# Side-chain swaps in a nanobody against a putative Se/S carrier protein

The target is a putative Se/S carrier protein-like domain-containing protein from Lactobacillaceae, or possibly one domain of it.

Target sequence: MHAEYGLVVFDSTHEAIKTETLAKNNHFHARLIGTPGKIVAGCGLSLRFEMDDTNQLKKLLDNNNVSYKGFYHALRDGIKSSYTVIK

Starting nanobody (VHH) sequence: AVQLQASGGGFVQPGGSLRLSCAASGFTFSSSIMGWFRQAPGKEREFVSYIDVRSGNTDYEDSVKGRFTISRDNSKNTVYLQMNSLRAEDTATYYCAAYVFYSGVSSEDVETYWGQGTQVTVSS

A model of the two together, with the target as the first chain:
């Protein structure tokens, strides 16, 4: 079994928390998760979202001047996980 | 079961002070991130402050910087929000939140829990 999801990685915890609030208020299926250890980031929280929403979420964040480090495509296959930068 | 009990709200005049408390149970407090949010009637819920309980790192929404201070007492599993120089625009229901990291197949497992609100009213 495998799972696919998007991940937004941030420079700070403040930005991660603010972005979850913004995304939920705009009706995205998004929630904070712990930043995977394989990803270099400025904080321990990242935003998980639905891959199909990538372009819409990116537009929301850019329109609201959110500072993020990057977007990632995440694949989980049992206990194995891989992460690929989007863009 | 995770419980967050927020308290300390009340009525205060502009320029006054209040201290909110959030007593936590049911999870490992010392490795969590704890936060305060607020929501005024007809407004979206907004972030106020967080503390990374392990490291002691904190940050604040710009509108409360210099006036509000978040702190913790690990012996009581409690987070505090000291609110000074209160203004009418600080009137809101204040919510305590916990970001709890659970061990599992992935170290990415985080659950978010919310406490009941406590009302803060700043009025002449």
């Amino acid at each position: 079994m495998h799972a696919e999801y998007g991940l937004v990685v941030f420079d700070s915890t403040h930005e991660a928390i603010k972005t979850e609030t913004l995304a939920k208020n705009n009706h995205f299926h998004a929630r904070l998760i712990g930043t995977p250890g394989k990803i270099v980031a400025g904080c321990g929280l990242s935003l998980r979202f639905e891959m199909d929403d990538t372009n819409q979420l990116k537009k929301l964040l850019d329109n609201n001047n959110v500072s993020y480090k990057g977007f990632y495509h995440a694949l989980r296959d049992g206990i194995k996980s891989s992460y690929t930068v989007i863009k | 079961a995770v419980q967050l009990q927020a308290s300390g709200g009340g009525f205060v005049q502009p320029g006054g002070s209040l201290r909110l408390s959030c007593a936590a149970s049911g999870f490992t407090f010392s490795s969590s991130i704890m936060g305060w949010f607020r929501q005024a009637p007809g407004k979206e819920r907004e972030f106020v402050s967080y503390i990374d309980v392990r490291s002691g790192n904190t940050d604040y929404e710009d509108s409360v910087k210099g006036r509000f201070t978040i702190s913790r007492d690990n012996s009581k599993n409690t987070v505090y929000l000291q609110m000074n120089s209160l203004r009418a625009e600080d009137t809101a229901t204040y919510y305590c939140a916990a970001y709890v990291f659970y061990s599992g197949v992935s170290s990415e497992d985080v659950e978010t829990y919310w406490g009941q609100g406590t009302q803060v009213t700043v009025s002449s």

Residues are numbered sequentially along each chain, without an antibody numbering scheme. All structures and binding effects here are computed predictions, not measurements.

The site combines a target helix bearing T13, H14 and I17 with strands bearing L32, I33, G34 and L45. At the start, the binder's framework residues F37 and F47 and CDR2 residues Y50 and D59 face the helix, while CDR3 lies against the strands. Each mutant carries one swap and is compared with the parent, the best design up to that point.

## 1. S107Y

Serine 107 in CDR3 becomes tyrosine, and predicted affinity rises sharply. The serine has no lasting contact, whereas the tyrosine lies against target Y5, R31, I33 and R48 and hydrogen-bonds to the arginines. The pose shifts: binder D109 gains a salt bridge to target R31, and binder F101 and V110 reach target G34 and L32, respectively, while some helix contacts lapse. A ring tipped with a hydroxyl seems well matched to this partly greasy, partly polar patch. This mutant becomes the parent.

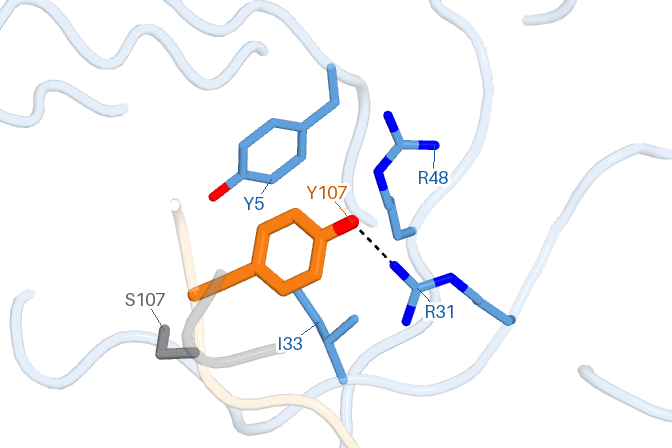
S107Y beside target Y5, R31, I33 and R48, with the old binder laid onto the new pose, the old side chain gray, the new one orange and target residues blue. Dashes in these pictures mark polar contacts in a single prediction; a bond that most other predictions lack is treated as absent in the text.

## 2. F101A

Replacing CDR3 phenylalanine 101 with alanine has a negative predicted effect. The ring covers target G34 and L45, while alanine keeps no stable contact. Glycine has no side chain, so a flat ring can approach it closely, and a methyl group probably leaves that surface uncovered.

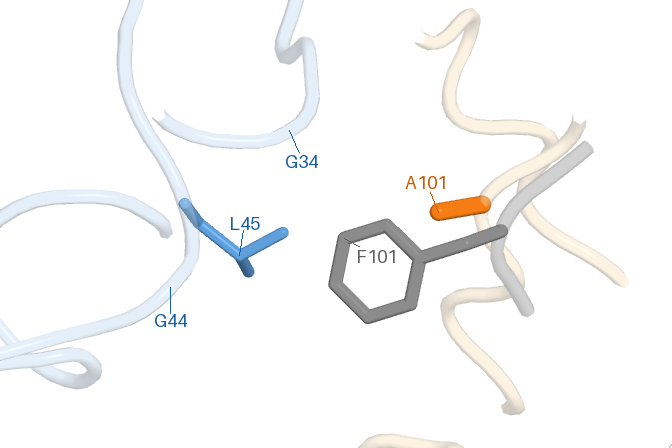
F101A with target G34, G44 and L45.

## 3. D52R

When aspartate 52 in CDR2 becomes arginine, predicted affinity falls. Aspartate only grazes target G44, and arginine merely brushes target T13 and G44. Elsewhere, binder E61 gains a salt bridge to target K18, but binder Y107 no longer rests against target R31. The added bulk or reversed charge may be unwelcome, though such faint local contacts do not settle the cause.

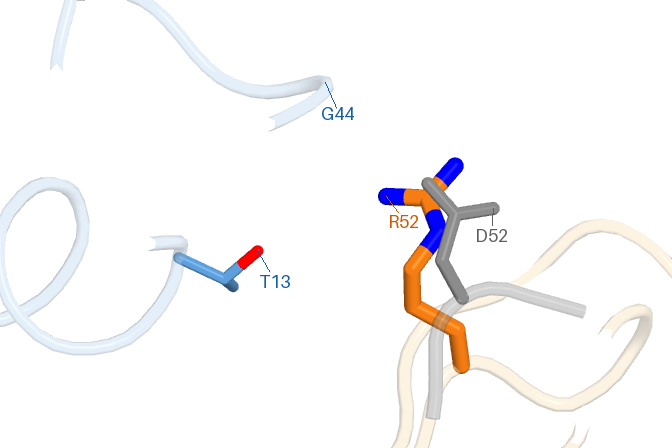
D52R near target T13 and G44.

## 4. V110F

Phenylalanine replaces valine 110 in CDR3, with a strongly negative predicted effect. Either side chain touches target L32, I33 and L45. However, binder Y107 loses its hold on target R31, and the backbone hydrogen bond between binder E108 and target G34 disappears. The larger side chain probably props the loop away from the strand.

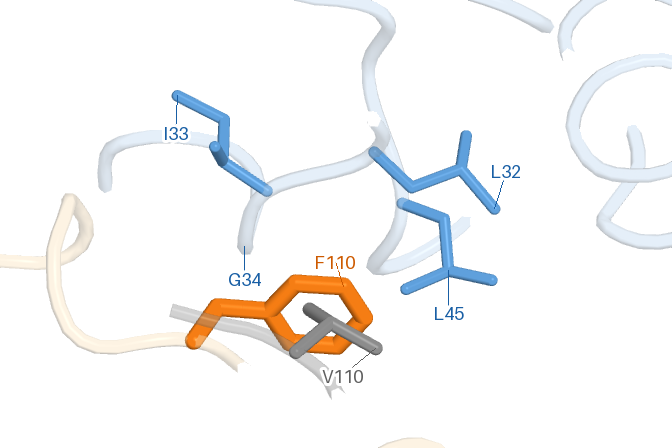
V110F against target L32, I33, G34 and L45.

## 5. Y107Q

Swapping CDR3 tyrosine 107 for glutamine makes predicted affinity fall steeply. Glutamine abandons target Y5, R31, I33 and R48, and instead touches and hydrogen-bonds to target R76. A flexible polar side chain can find a partner here, but apparently cannot replace the broad face of the ring.

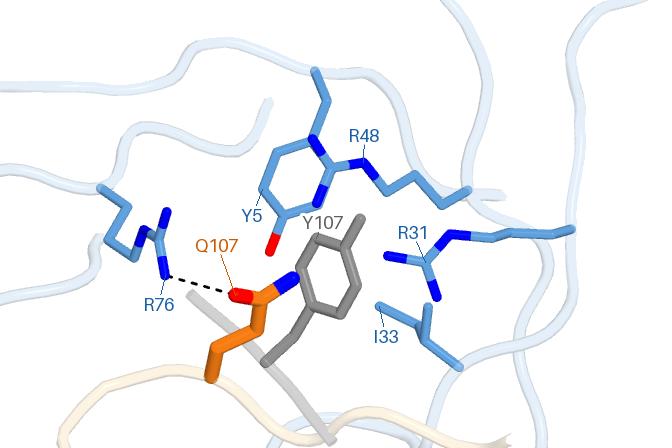
Y107Q among target Y5, R31, I33, R48 and R76.

## 6. Y99L

With leucine in place of CDR3 tyrosine 99, predicted affinity is about unchanged. Leucine keeps the contact with target I17 and adds target L45. Binder V105 also reaches target R76, while binder Y107 loses its packing against target R31. A nonpolar side chain seems sufficient here, with or without a ring. The parent keeps Y99.

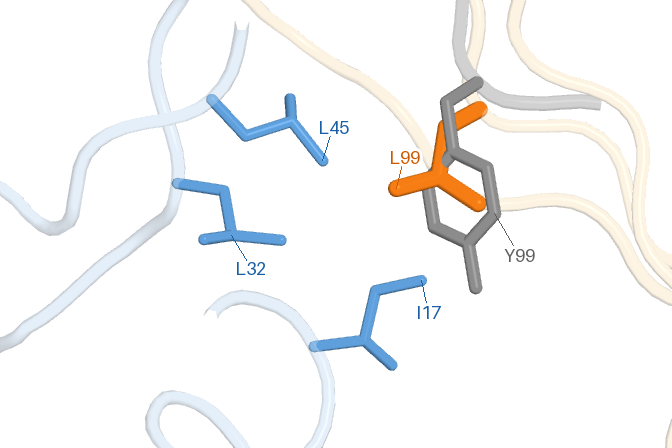
Y99L with target I17, L32 and L45.

## 7. Y50R

Tyrosine 50 in CDR2 becomes arginine, and the predicted effect is negative. Arginine retains the contact with target T13, hydrogen-bonds to it and reaches target I17, while binder E61 gains a hydrogen bond to target H14. These gains do not explain the result. One possibility is that confining a long, charged side chain beside the helix costs more than the contacts return.

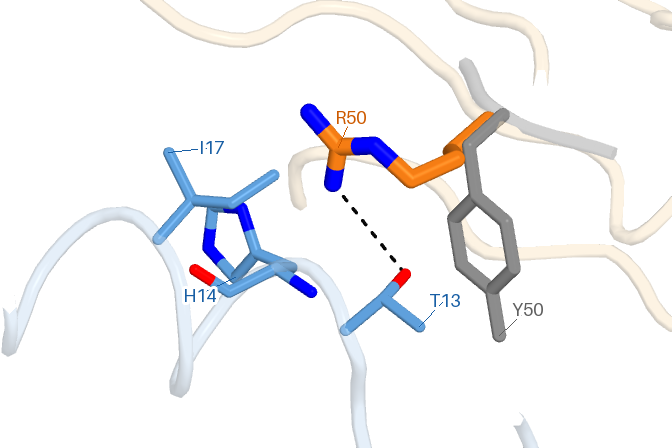
Y50R beside target T13, H14 and I17.

## 8. F101H

Histidine takes the place of CDR3 phenylalanine 101, and predicted affinity falls sharply. The mutant cannot be placed reliably on the target, so its contacts cannot be interpreted. Taken with the alanine mutant, the result suggests that target G34 and L45 favor a partner that is both large and nonpolar. Histidine is aromatic but much more polar.

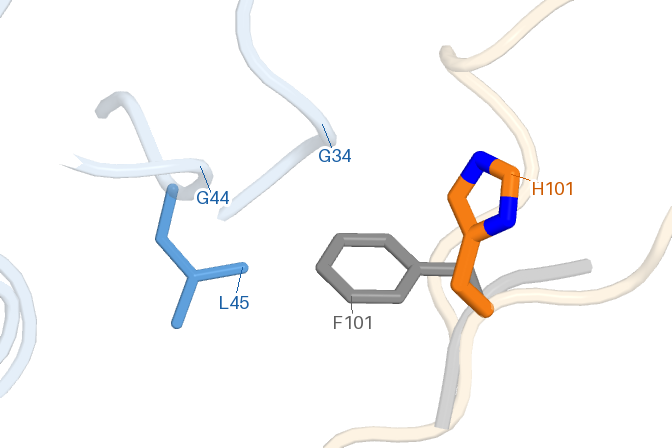
F101H with target G34, G44 and L45.

## 9. Y107A

The swap of CDR3 tyrosine 107 for alanine has a large negative predicted effect. The tyrosine's contacts vanish, and alanine only skims target R76. The pose shifts, restoring framework contacts of the starting design and breaking the salt bridge from binder D109 to target R31. The ring thus appears to help set the position of the whole nanobody.

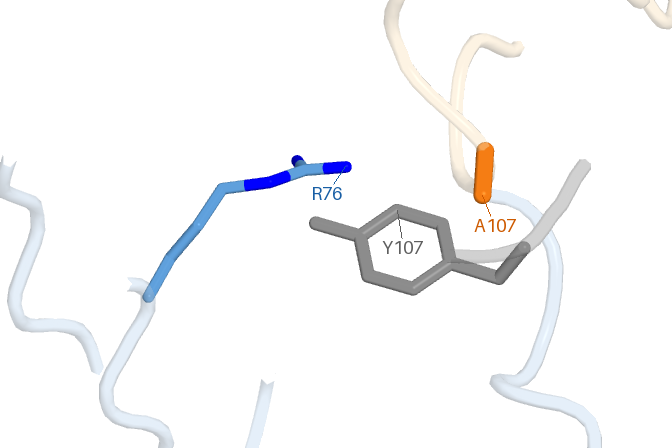
Y107A near target R76, with the old binder laid onto the new pose.

## 10. Y107V

Valine replaces the same tyrosine, and predicted affinity falls. Of the ring's target partners, only I33 remains. The pose shifts, and binder F101 and V110 lose target G34 and L32, respectively. The penalty is milder than with alanine or glutamine, perhaps because valine preserves some nonpolar contact with the strand.

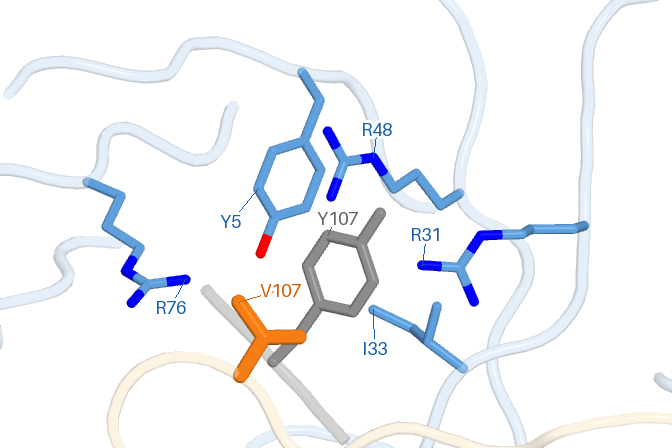
Y107V among target Y5, R31, I33, R48 and R76.

## 11. V110G

Changing CDR3 valine 110 to glycine has a strongly negative predicted effect. The side chain that sits on target L32, I33 and L45 is gone, and no trustworthy bound arrangement emerges. Glycine probably leaves a gap and loosens the loop. Since phenylalanine also fares badly, the position seems to call for an intermediate size.

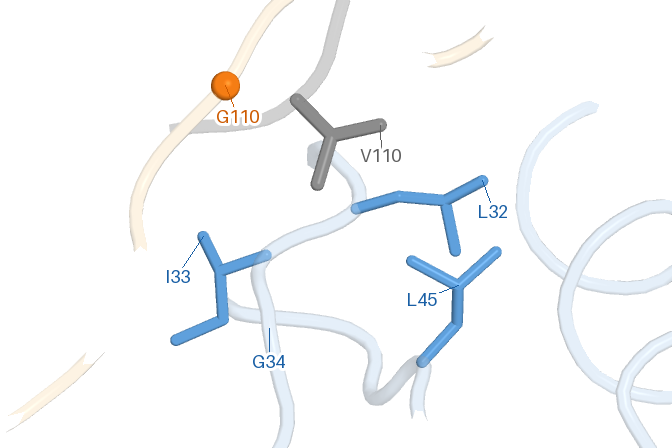
V110G with target L32, I33, G34 and L45.

## 12. D52N

CDR2 aspartate 52 becomes asparagine, and predicted affinity falls steeply. The glancing contact with target G44 disappears and the pose shifts. Binder F47 and Y50 gain contacts around the helix, while binder Y107 loses target Y5 and R31. Both swaps at 52 remove a negative charge, which may therefore matter, but the local contacts do not explain why the more conservative one costs more.

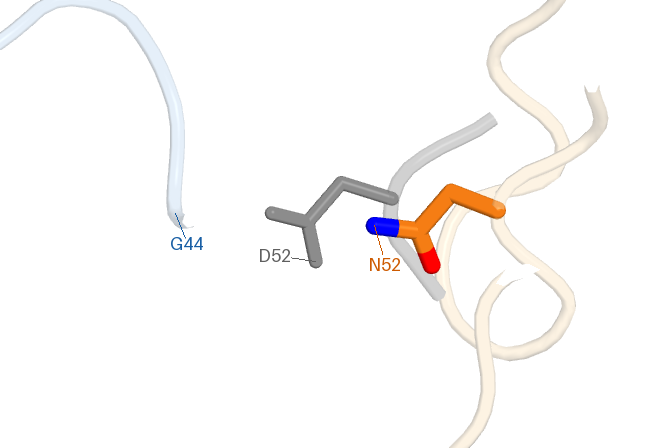
D52N near target G44.

## 13. Y50S

Serine replaces CDR2 tyrosine 50, and the predicted effect is strongly positive. Like tyrosine, serine touches target T13, so the differences lie nearby. Binder D59 gains hydrogen bonds to the backbone of target T13 and H14, and binder F47 regains target I17. A small residue plausibly lets the binder settle against the helix more closely than tyrosine or arginine allows. This mutant, carrying S107Y and Y50S, becomes the parent.

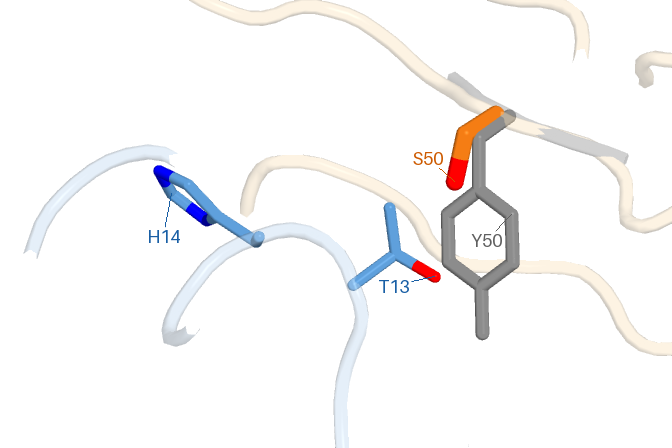
Y50S beside target T13 and H14.

## 14. D59S

When CDR2 aspartate 59 becomes serine, predicted affinity falls. Aspartate hydrogen-bonds to target S12 and to the backbone of target T13 and H14, whereas serine only brushes these residues. The first turn of a helix exposes backbone NH groups that welcome an acceptor, and serine is probably too short to engage them.

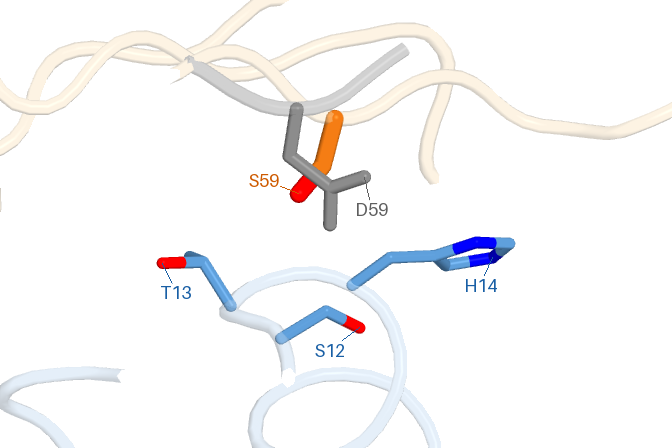
D59S with target S12, T13 and H14.

## 15. V53G

Glycine replaces valine 53 in CDR2, and predicted affinity rises. Neither residue makes a lasting contact with the target, but binder N57 gains a hydrogen bond to the backbone of target G42. The effect is probably indirect: glycine permits backbone angles that valine resists, which may let CDR2 adjust to the target loop. This swap joins the earlier two in the parent.

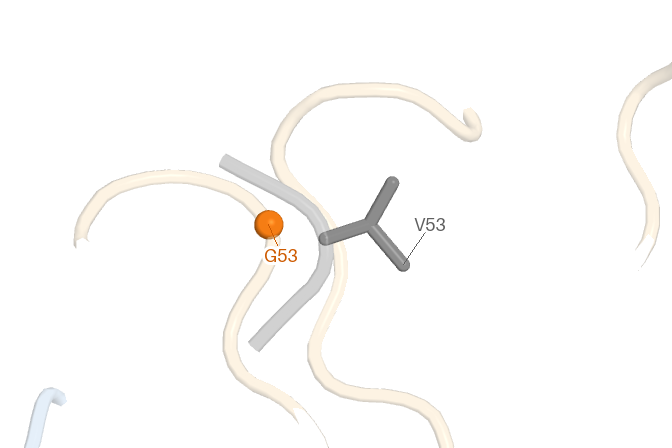
V53G, with no target residue close enough to be drawn.

## 16. D59N

Swapping CDR2 aspartate 59 for asparagine has a roughly neutral predicted effect. Asparagine gives up the hydrogen bonds to target S12 and H14, but still touches S12, keeps the bond to the target T13 backbone and adds one to its side chain. Set beside the serine mutant, this suggests that reach and hydrogen bonding matter more here than charge. The parent keeps D59.

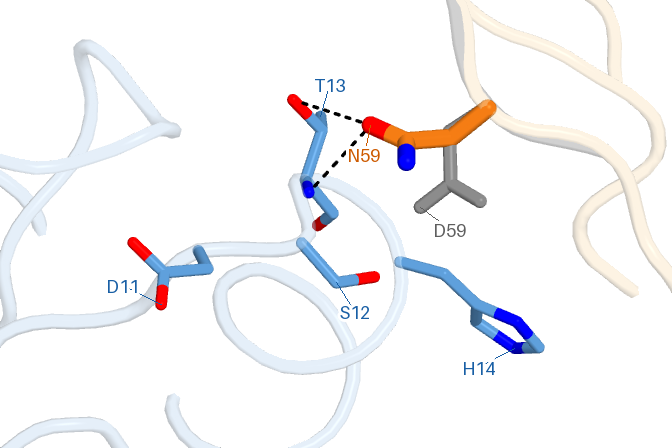
D59N with target D11, S12, T13 and H14.

## 17. V105A

Valine 105 in CDR3 becomes alanine, and predicted affinity stays about level. Valine leans on target M1, and its backbone hydrogen-bonds to target R76, while alanine makes only glancing contact with either. These interactions seem to contribute little, perhaps because M1 lies at a chain end, where residues are often mobile. The parent keeps V105.

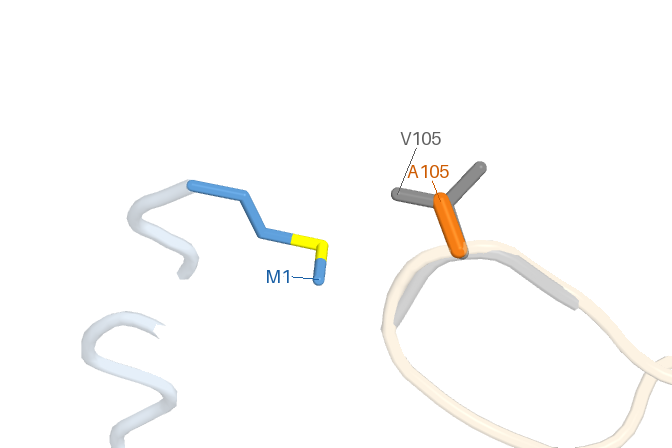
V105A beside target M1.

## 18. Y107R

Arginine replaces CDR3 tyrosine 107, with a large negative predicted effect. It holds none of the tyrosine's contacts and forms no stable ones of its own. Binder V105 also loses target M1, and binder V110 loses target L32. Beyond the missing ring, repulsion from target R31 and R48 is a likely contributor.

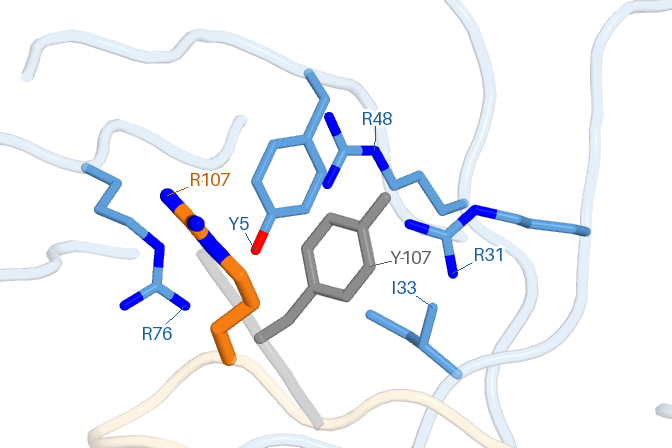
Y107R among target Y5, R31, I33, R48 and R76.

## What this target wants from a binder

The best design is mutant 15, which carries Y50S, V53G and S107Y. Its predicted affinity is far above that of the start, and its interface is modelled with confidence.

Final sequence: AVQLQASGGGFVQPGGSLRLSCAASGFTFSSSIMGWFRQAPGKEREFVSSIDGRSGNTDYEDSVKGRFTISRDNSKNTVYLQMNSLRAEDTATYYCAAYVFYSGVSYEDVETYWGQGTQVTVSS

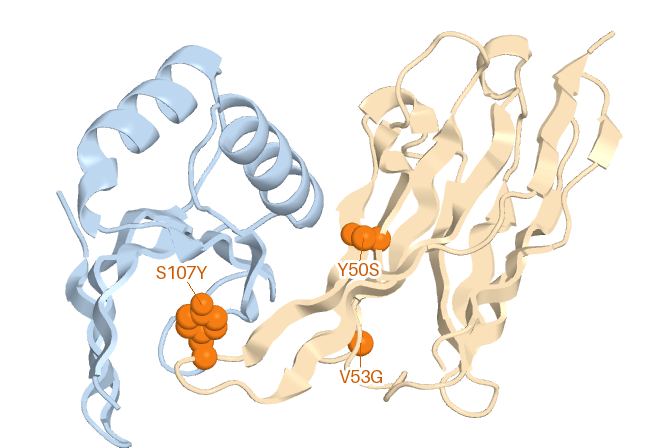
The whole final complex, with the target pale blue, the binder pale orange and the side chains that differ from the start as orange spheres.

On the strands, the predictions favor tyrosine at binder position 107, lying among target Y5, R31, I33 and R48, over every alternative tried. They also favor a large nonpolar ring at 101 and a medium nonpolar side chain at 110, covering the surface around target L45. Binder E108 pairs with the backbone of target G34 and binder D109 forms a salt bridge with target R31, although no swap tests either. Binder position 99 accepts tyrosine or leucine, and 105 accepts valine or alanine.

At the helix, where binder F37 and F47 cover target I17, the predictions favor a small residue at binder position 50 and a hydrogen-bond acceptor with the reach of aspartate or asparagine at 59. Nearby they favor glycine at 53 and aspartate at 52, which in the final model hydrogen-bonds to the backbone of target G44.

The choices predicted to weaken binding are bulk at binder positions 50 and 110, glycine at 110, a small or polar residue at 101, a short side chain at 59, and the loss of D52 or Y107.